The target is a DUF1840 domain-containing protein from an unclassified Halothiobacillus.

Target sequence: MRQSKKPKLCSGNDFYRSVSMLITFSSKAYANISMHQADAFHLLSLMGLPPERSGSLLAAEVPAVLNRLKAAIDAAPAQSPPAGDDAFVSAKTRAAPLMDALAAAVNANCNVTWTEATILD

Starting nanobody, numbered sequentially along the chain: EVQLLESGGGLVQPGGSLRLSCAASGRPLSDYTTAWFRQAPGKERELVSEIDTGGNIKYADSVKGRFTISRDNSKNTLYLQMNSLKPEDTAVYYCNALLKWFGVYIEYWGQGTLVTVSS

Computed backbone of the complex, before any changes:
């Protein structure tokens, strides 16, 4: 049965994997970074990009995008949450791997892309 | 953060054996779900076997009983022992490491090692 956006996983043998709506950021310079769509869209907005399920950055565009992300993270209200989950702390924590990936792409002068993905869990 | 280097591929006759190694540096492989994937010419990459962080092991049906995955944490190395090899096992074999942390998945790949099973 086909619904709007997600494939339905069939029960099967040993390697049957859950399907969720994930976005994977990829470049030749770094590990693939996958996260739930809501988290990816939040980070894309901080990068000054449309919150879309797929897209790309040419190598020349990546430095500006990284700088916007850094600035947005630095501009976040300074709040020290108690031990526990907080939306700003979680976004900052979620941003760290992507910032590393963008920095690697800048150093290697390579493109960055993102697409919908199914993660193997 | 982790670098994966495969070795052990080569040409082997049907019925033969090979042992693949994936040496890791940077972080302990025990922190990751580690796996072997393979990609035959003209086909999509497929999961062959994995060991999760709890030590649970899974195999694709096509390799059960012939392949054995193992991890030596003291050498930070993942292995795939491949016995009773068949021509359909011909593929580039990739080491894979997956870290799940704070809702983010970080997936590392090795460069691949070619296995050719041919008479």
């Amino acid at each position: 049965m086909r619904q709007s956006k997600k494939p339905k996983l069939c029960s099967g043998n040993d390697f049957y994997r859950s399907v969720s709506m994930l976005i994977t950021f990829s470049s030749k310079a770094y590990a693939n970074i996958s996260m739930h769509q809501a988290d990816a869209f939040h980070l894309l907005s901080l990068m000054g990009l449309p919150p879309e399920r797929s897209g790309s950055l040419l190598a020349a565009e990546v430095p500006a995008v990284l700088n916007r992300l850094k600035a947005a993270i630095d501009a976040a209200p300074a709040q020290s949450p108690p031990a526990g989950d907080d939306a700003f702390v979680s976004a900052k924590t979620r941003a760290a791997p992507l910032m590393d990936a963008l920095a690697a792409a800048v150093n290697a002068n390579c493109n960055v892309t993102w697409t919908e993905a199914t993660i193997l869990d | 953060e982790v670098q994966l280097l495969e070795s052990g591929g080569g040409l082997v006759q049907p019925g033969g054996s090979l042992r693949l190694s994936c040496a890791a540096s940077g972080r302990p492989l025990s922190d990751y779900t580690t796996a072997w994937f393979r990609q035959a010419p003209g086909k999509e990459r497929e999961l062959v076997s994995e060991i999760d962080t709890g030590g649970n092991i899974k195999y694709a049906d096509s390799v059960k009983g012939r392949f054995t995955i193992s991890r030596d944490n003291s050498k930070n190395t993942l292995y795939l022992q491949m016995n009773s090899l068949k021509p359909e096992d011909t593929a580039v074999y990739y080491c894979n490491a997956l870290l799940k942390w704070f809702g983010v998945y970080i997936e590392y790949w090795g460069q691949g090692t070619l296995v050719t099973v041919s008479s």

All structures and binding effects here come from computer modelling, not from measurement.

What does K58E do to the starting nanobody, whose CDR2 lysine rests against the target's F15?

Predicted binding is about the same, so the starting design remains the baseline. E58 finds no lasting partner, and the nanobody shifts, parting its F37 from the target's L120 and its L47 from F15. These contacts seem dispensable at this stage.

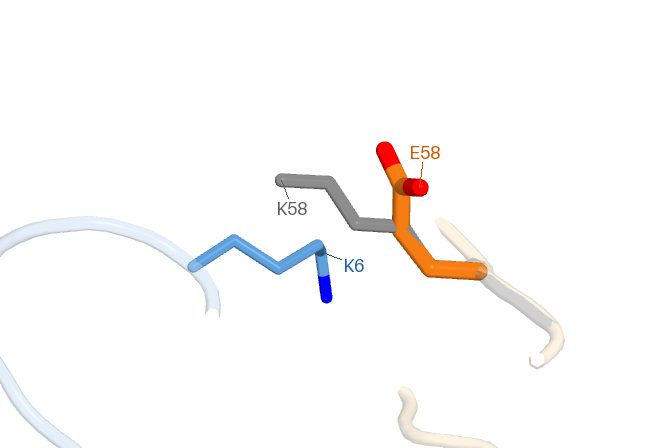
K58E near the target's K6, with the old binder overlaid on the new pose, the old side chain in gray, the new one in orange and target residues in blue. The close-ups each come from a single predicted structure, whose polar contacts are dashed; the text counts only contacts that most of the models share.

How does E50D fare, shortening the CDR2 side chain that forms a salt bridge with the target's R17?

The mutant is a better predicted binder and becomes the baseline. D50 keeps the bridge, hydrogen-bonds to the target's N13 and lies against its Y16. The pose moves, giving up the binder's F37 contact with L120 and its L47 and K58 contacts with F15. A shorter acid probably lets this target helix settle closer without sacrificing the charge pair.

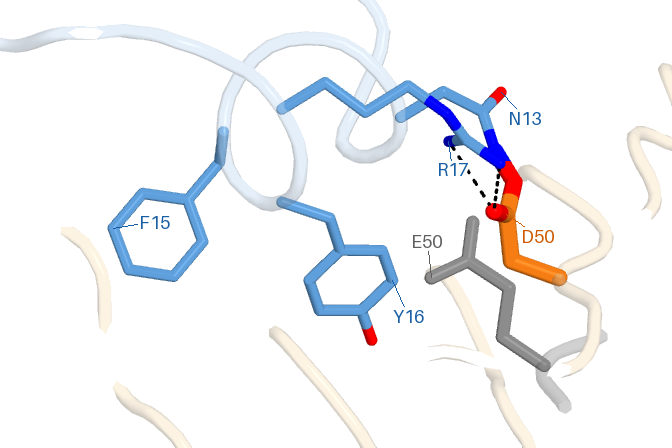
E50D with the target's N13, F15, Y16 and R17.

What if D50E, at the residue engaging the target's N13, Y16 and R17, is paired with F102G, at a CDR3 ring lying on the target's V89 and T93?

Together they are predicted to weaken binding sharply, and the complex cannot be modelled reliably. Reverting position 50 presumably costs something, but the starting design docked with glutamate there. Suspicion therefore falls on F102G, which removes a broad nonpolar surface and loosens the loop.

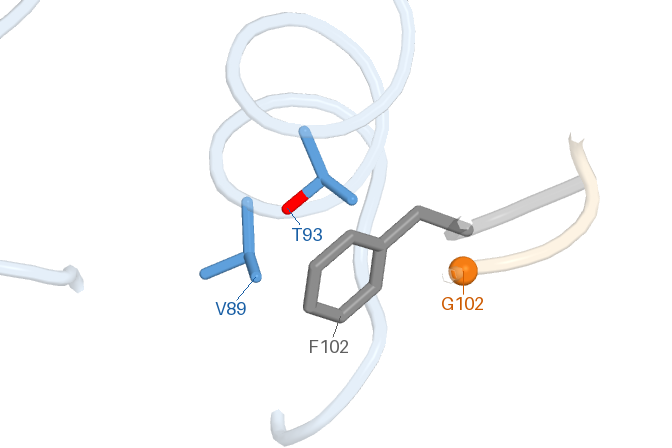
F102G with the target's V89 and T93.

What comes of combining F102A and V104I in CDR3, where F102 covers the target's V89 and T93 and V104 touches its P97?

This mutant badly underperforms in silico, with no dependable binding geometry. Alanine is probably too small to replace the ring, and isoleucine may crowd its neighbours, but the pair does not separate those effects.

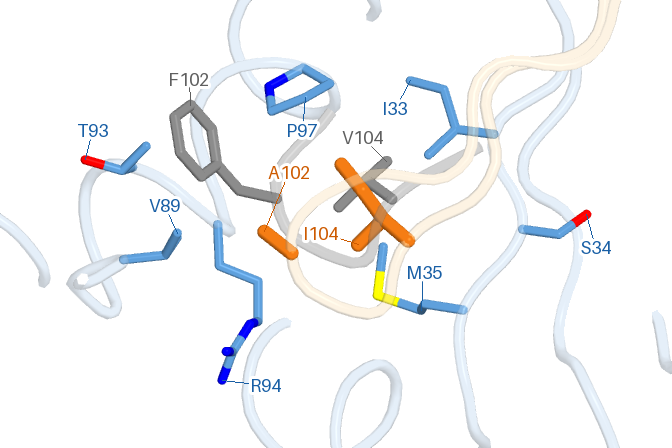
V104I and F102A with the target's I33, S34, M35, V89, T93, R94 and P97.

And V104I alone, enlarging the valine that meets the target's P97?

It is predicted to impair binding, though less than the double substitution. I104 contacts the target's M35 instead of P97, the pose shifts, and the binder's L98 picks up the target's I119. Valine seems to fit this spot better. The comparison also suggests that F102A added to the previous loss.

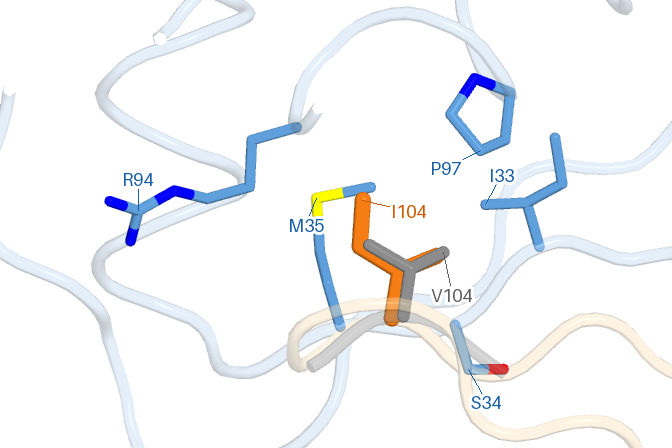
V104I with the target's I33, S34, M35, R94 and P97.

What happens with T33A and F102G, when CDR1's T33 sits against the target's G12 and Y16, and F102 against its V89 and T93?

The result is a far poorer predicted binder whose placement is uncertain. Both substitutions strip away contact surface. Losing the F102 ring is a recurring feature of steep declines, although it always comes with another change.

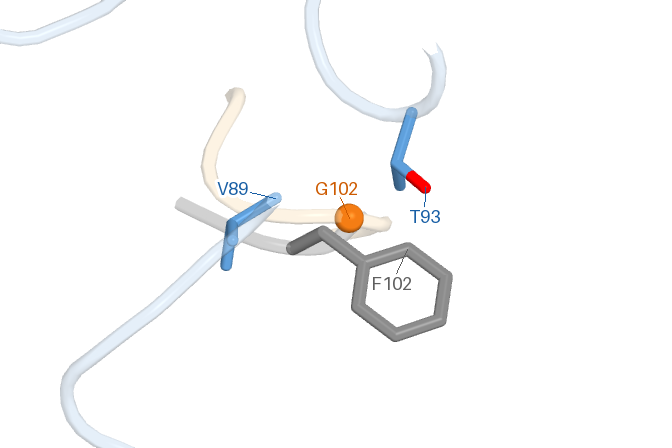
F102G beside the target's V89 and T93.

What is the effect of Y105P, at a CDR3 tyrosine that contacts the target's F15 and S34 and pairs with the S34 backbone?

Binding is predicted to weaken greatly, and no trustworthy pose emerges. Proline lacks a backbone NH and fits poorly in a strand, so it probably disrupts the pairing. It also removes the aromatic ring.

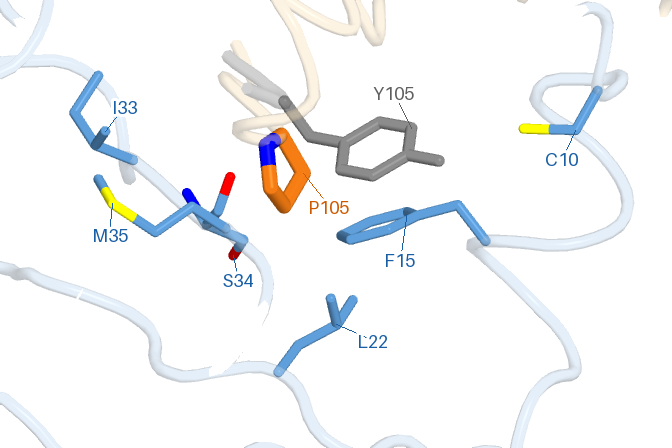
Y105P, overlaid on the earlier pose, with the target's C10, F15, L22, I33, S34 and M35.

How do N96Q and Y105D behave, given that CDR3's N96 hydrogen-bonds to and touches the target's Y16, while Y105 meets its F15 and S34?

They underperform by a wide margin in silico, leaving the docking unresolved. Aspartate keeps a backbone NH but puts a charge beside the nonpolar F15, and the longer glutamine may misalign the bond to Y16. Either could be responsible.

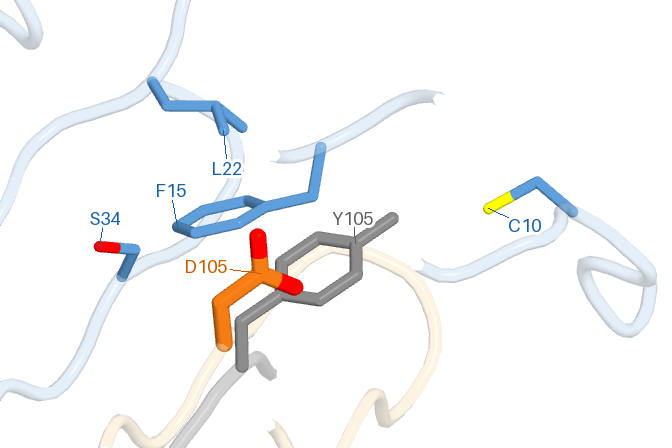
Y105D, overlaid on the earlier pose, with the target's C10, F15, L22 and S34.

What about T33I with Y105R, replacing the binder's threonine by the target's G12 and Y16 and its tyrosine by F15 and S34?

The pair is predicted to impair binding severely, and the model cannot place the mutant with confidence. Arginine may be a poor stand-in for a flat, uncharged ring, while isoleucine adds bulk near Y16. Their separate costs are unknown.

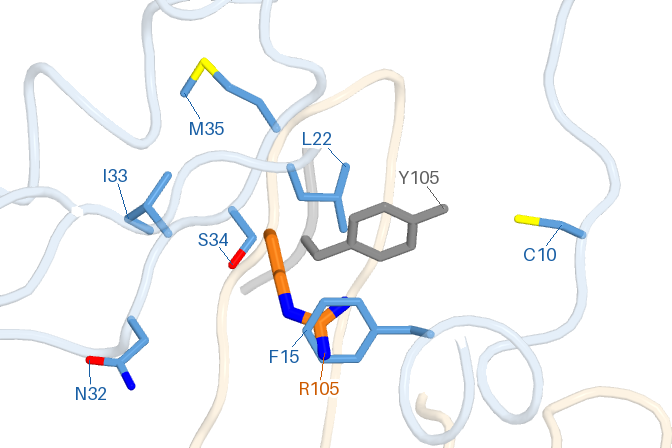
Y105R, overlaid on the earlier pose, with the target's C10, F15, L22, N32, I33, S34 and M35.

What follows from D52G and E107Q, where CDR2's D52 only grazes the target's N13 and CDR3's E107 pairs with the backbone of its N32?

This mutant outperforms the baseline in silico and replaces it. Q107 keeps the pairing and adds a hydrogen bond to the backbone of the target's I119, while G52 brushes S11 and N13. Elsewhere, the binder's T33 and N56 gain backbone-mediated hydrogen bonds with Y16 and N13 respectively, and its F37 regains L120. Glutamine can donate a hydrogen bond where glutamate normally cannot, and glycine may make room for the target helix. Either or both could account for the gain.

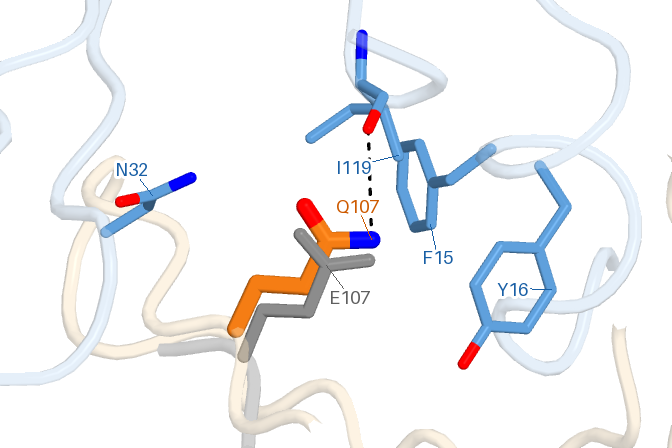
E107Q with the target's F15, Y16, N32 and I119.

What do V104D and Q107E do, with V104 now touching the target's M35 and P97, and Q107 bonded to the backbones of its N32 and I119?

They give a much poorer predicted binder with no reliable pose. Earlier designs docked with E107, so the likelier cause is the charged D104 between nonpolar target residues. Losing the glutamine's hydrogen bond may compound it.

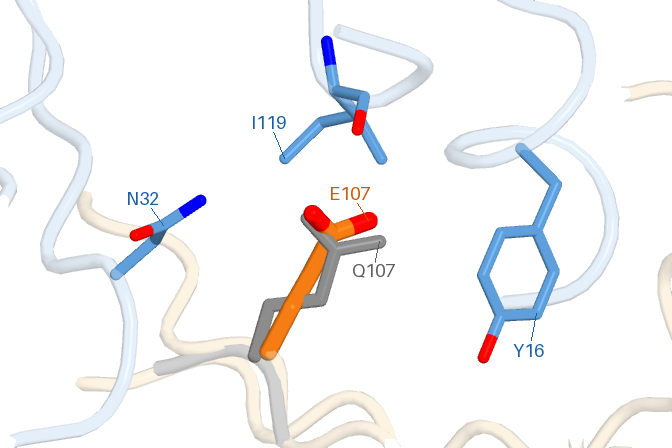
Q107E, overlaid on the earlier pose, with the target's Y16, N32 and I119.

How does the nanobody respond to A35V and Y108I, at residues resting on the target's Y16 and A31 respectively?

Binding is predicted to weaken. Both new side chains keep those partners, but the binder's T33 loses its hydrogen bond with Y16, and its D50 no longer lies against that ring. The larger valine may nudge Y16 out of place, though Y108I could also contribute.

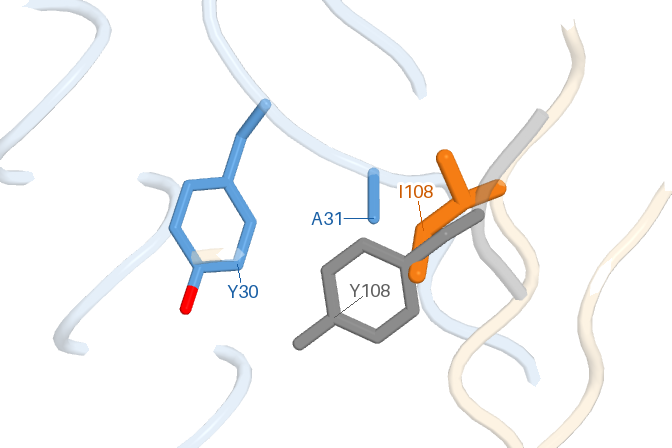
Y108I with the target's Y30 and A31.

Where do L98S and Y105H lead, when CDR3's L98 contacts the target's F15 and Y16, and Y105 contacts F15, L22, S34 and I119 while pairing with the S34 backbone?

The mutant underperforms heavily in silico, and its binding mode is unclear. Both replacements are smaller and more polar, so together they probably leave the hydrophobic patch around F15 poorly covered.

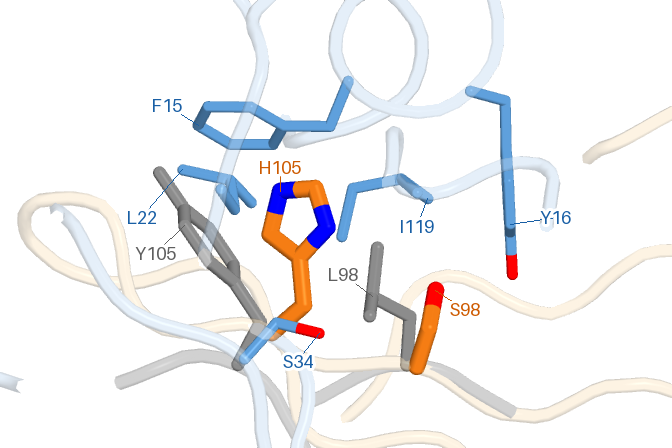
Y105H and L98S, overlaid on the earlier pose, with the target's F15, Y16, L22, S34 and I119.

What about W101Y and G103S in CDR3, where W101 lies on the target's T93 and P97 and hydrogen-bonds to the T93 backbone, and G103 just skims S34 and M35?

They are predicted to strengthen binding, and the mutant becomes the baseline. Y101 retains the packing without the hydrogen bond, while S103 gains a hydrogen bond to the target's D39. Serine's hydroxyl suits that carboxylate and may explain the improvement, but neither substitution is tested alone.

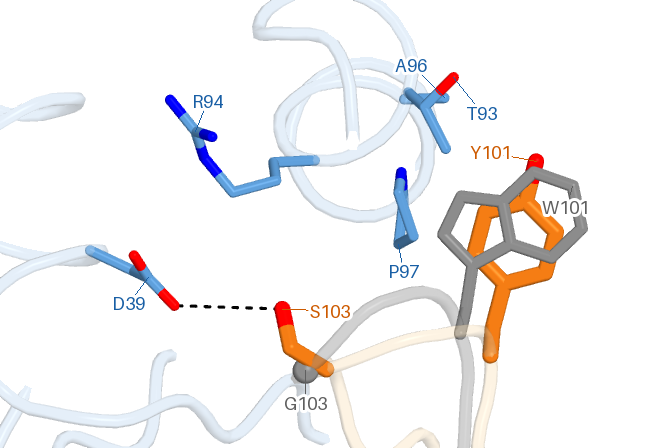
W101Y and G103S with the target's D39, T93, R94, A96 and P97.

What does L98I do to the binder's leucine that touches the target's F15, Y16 and I119?

It makes a poorer predicted binder. I98 has the same partners, so the contacts do not explain the loss. Branching closer to the backbone may simply fit less well.

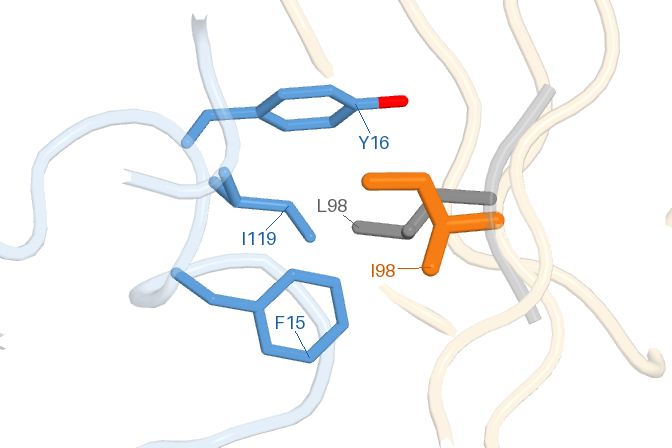
L98I with the target's F15, Y16 and I119.

How do D50Y and F102D fare, given that D50 engages the target's N13, Y16 and R17, and F102 rests on its V89 and T93?

They are predicted to impair binding greatly. Y50 keeps only the Y16 contact, and D102 scarcely reaches T93. The binder's Q107 gains packing against I119, but its T33 loses the bond with Y16, and its K58 leaves both a salt bridge with the target's D14 and a like-charge encounter with R17. A ring where an acid paired with arginine, and an acid where a ring covered valine, both look mismatched.

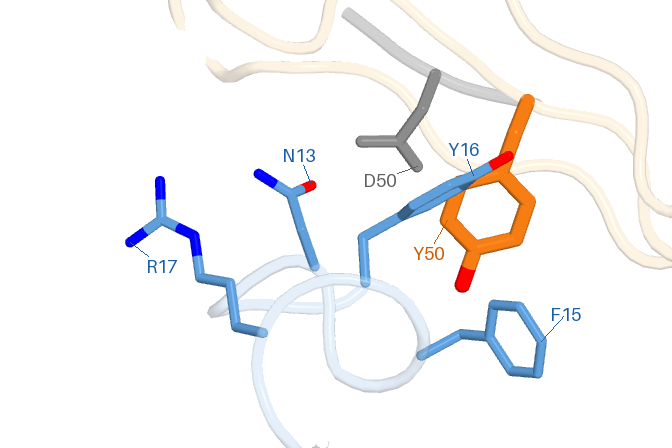
D50Y with the target's N13, F15, Y16 and R17.

Which design comes out best overall?

It carries E50D, D52G, W101Y, G103S and E107Q. It is a far better predicted binder than the starting nanobody, with moderate confidence in the modelled interface.

Final sequence: EVQLLESGGGLVQPGGSLRLSCAASGRPLSDYTTAWFRQAPGKERELVSDIGTGGNIKYADSVKGRFTISRDNSKNTLYLQMNSLKPEDTAVYYCNALLKYFSVYIQYWGQGTLVTVSS

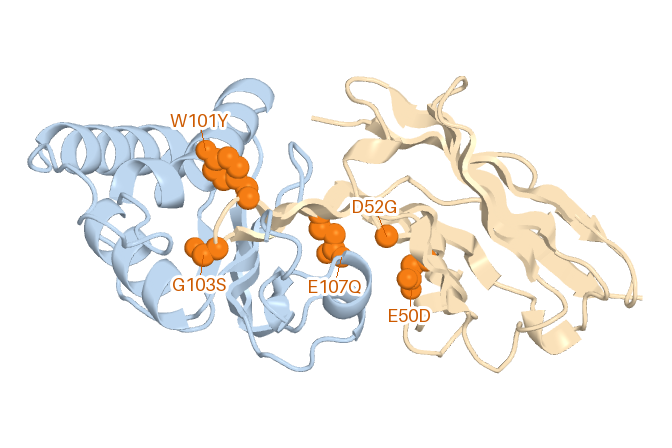
The final complex, with the target in pale blue, the binder in pale orange and the side chains that differ from the start as orange spheres.

What does this target want from a binder?

Along the target's N13 to R17 helix, the predictions favor a short acid at binder position 50 to meet N13 and R17, with T33, A35, N96 and L98 fitted around the target's Y16. In CDR3, they favor an intact backbone at 105 and 107 to pair with the target's S34 and N32. They also favor nonpolar cover from the binder: Y105 on F15, L22 and I119, F102 on V89 and T93, a ring at 101 on T93 and P97, and V104 on M35 and P97.

The favored design also has glycine at 52 and neutral hydrogen-bond donors at 103 and 107, facing the target's D39 and I119 backbone, though each arrives alongside another substitution.

The predictions argue directly against proline at 105 and isoleucine at 98 or 104. Less directly, from paired substitutions, they argue against shrinking F102, placing charges at 102, 104 or 105, and adding bulk around the target's Y16.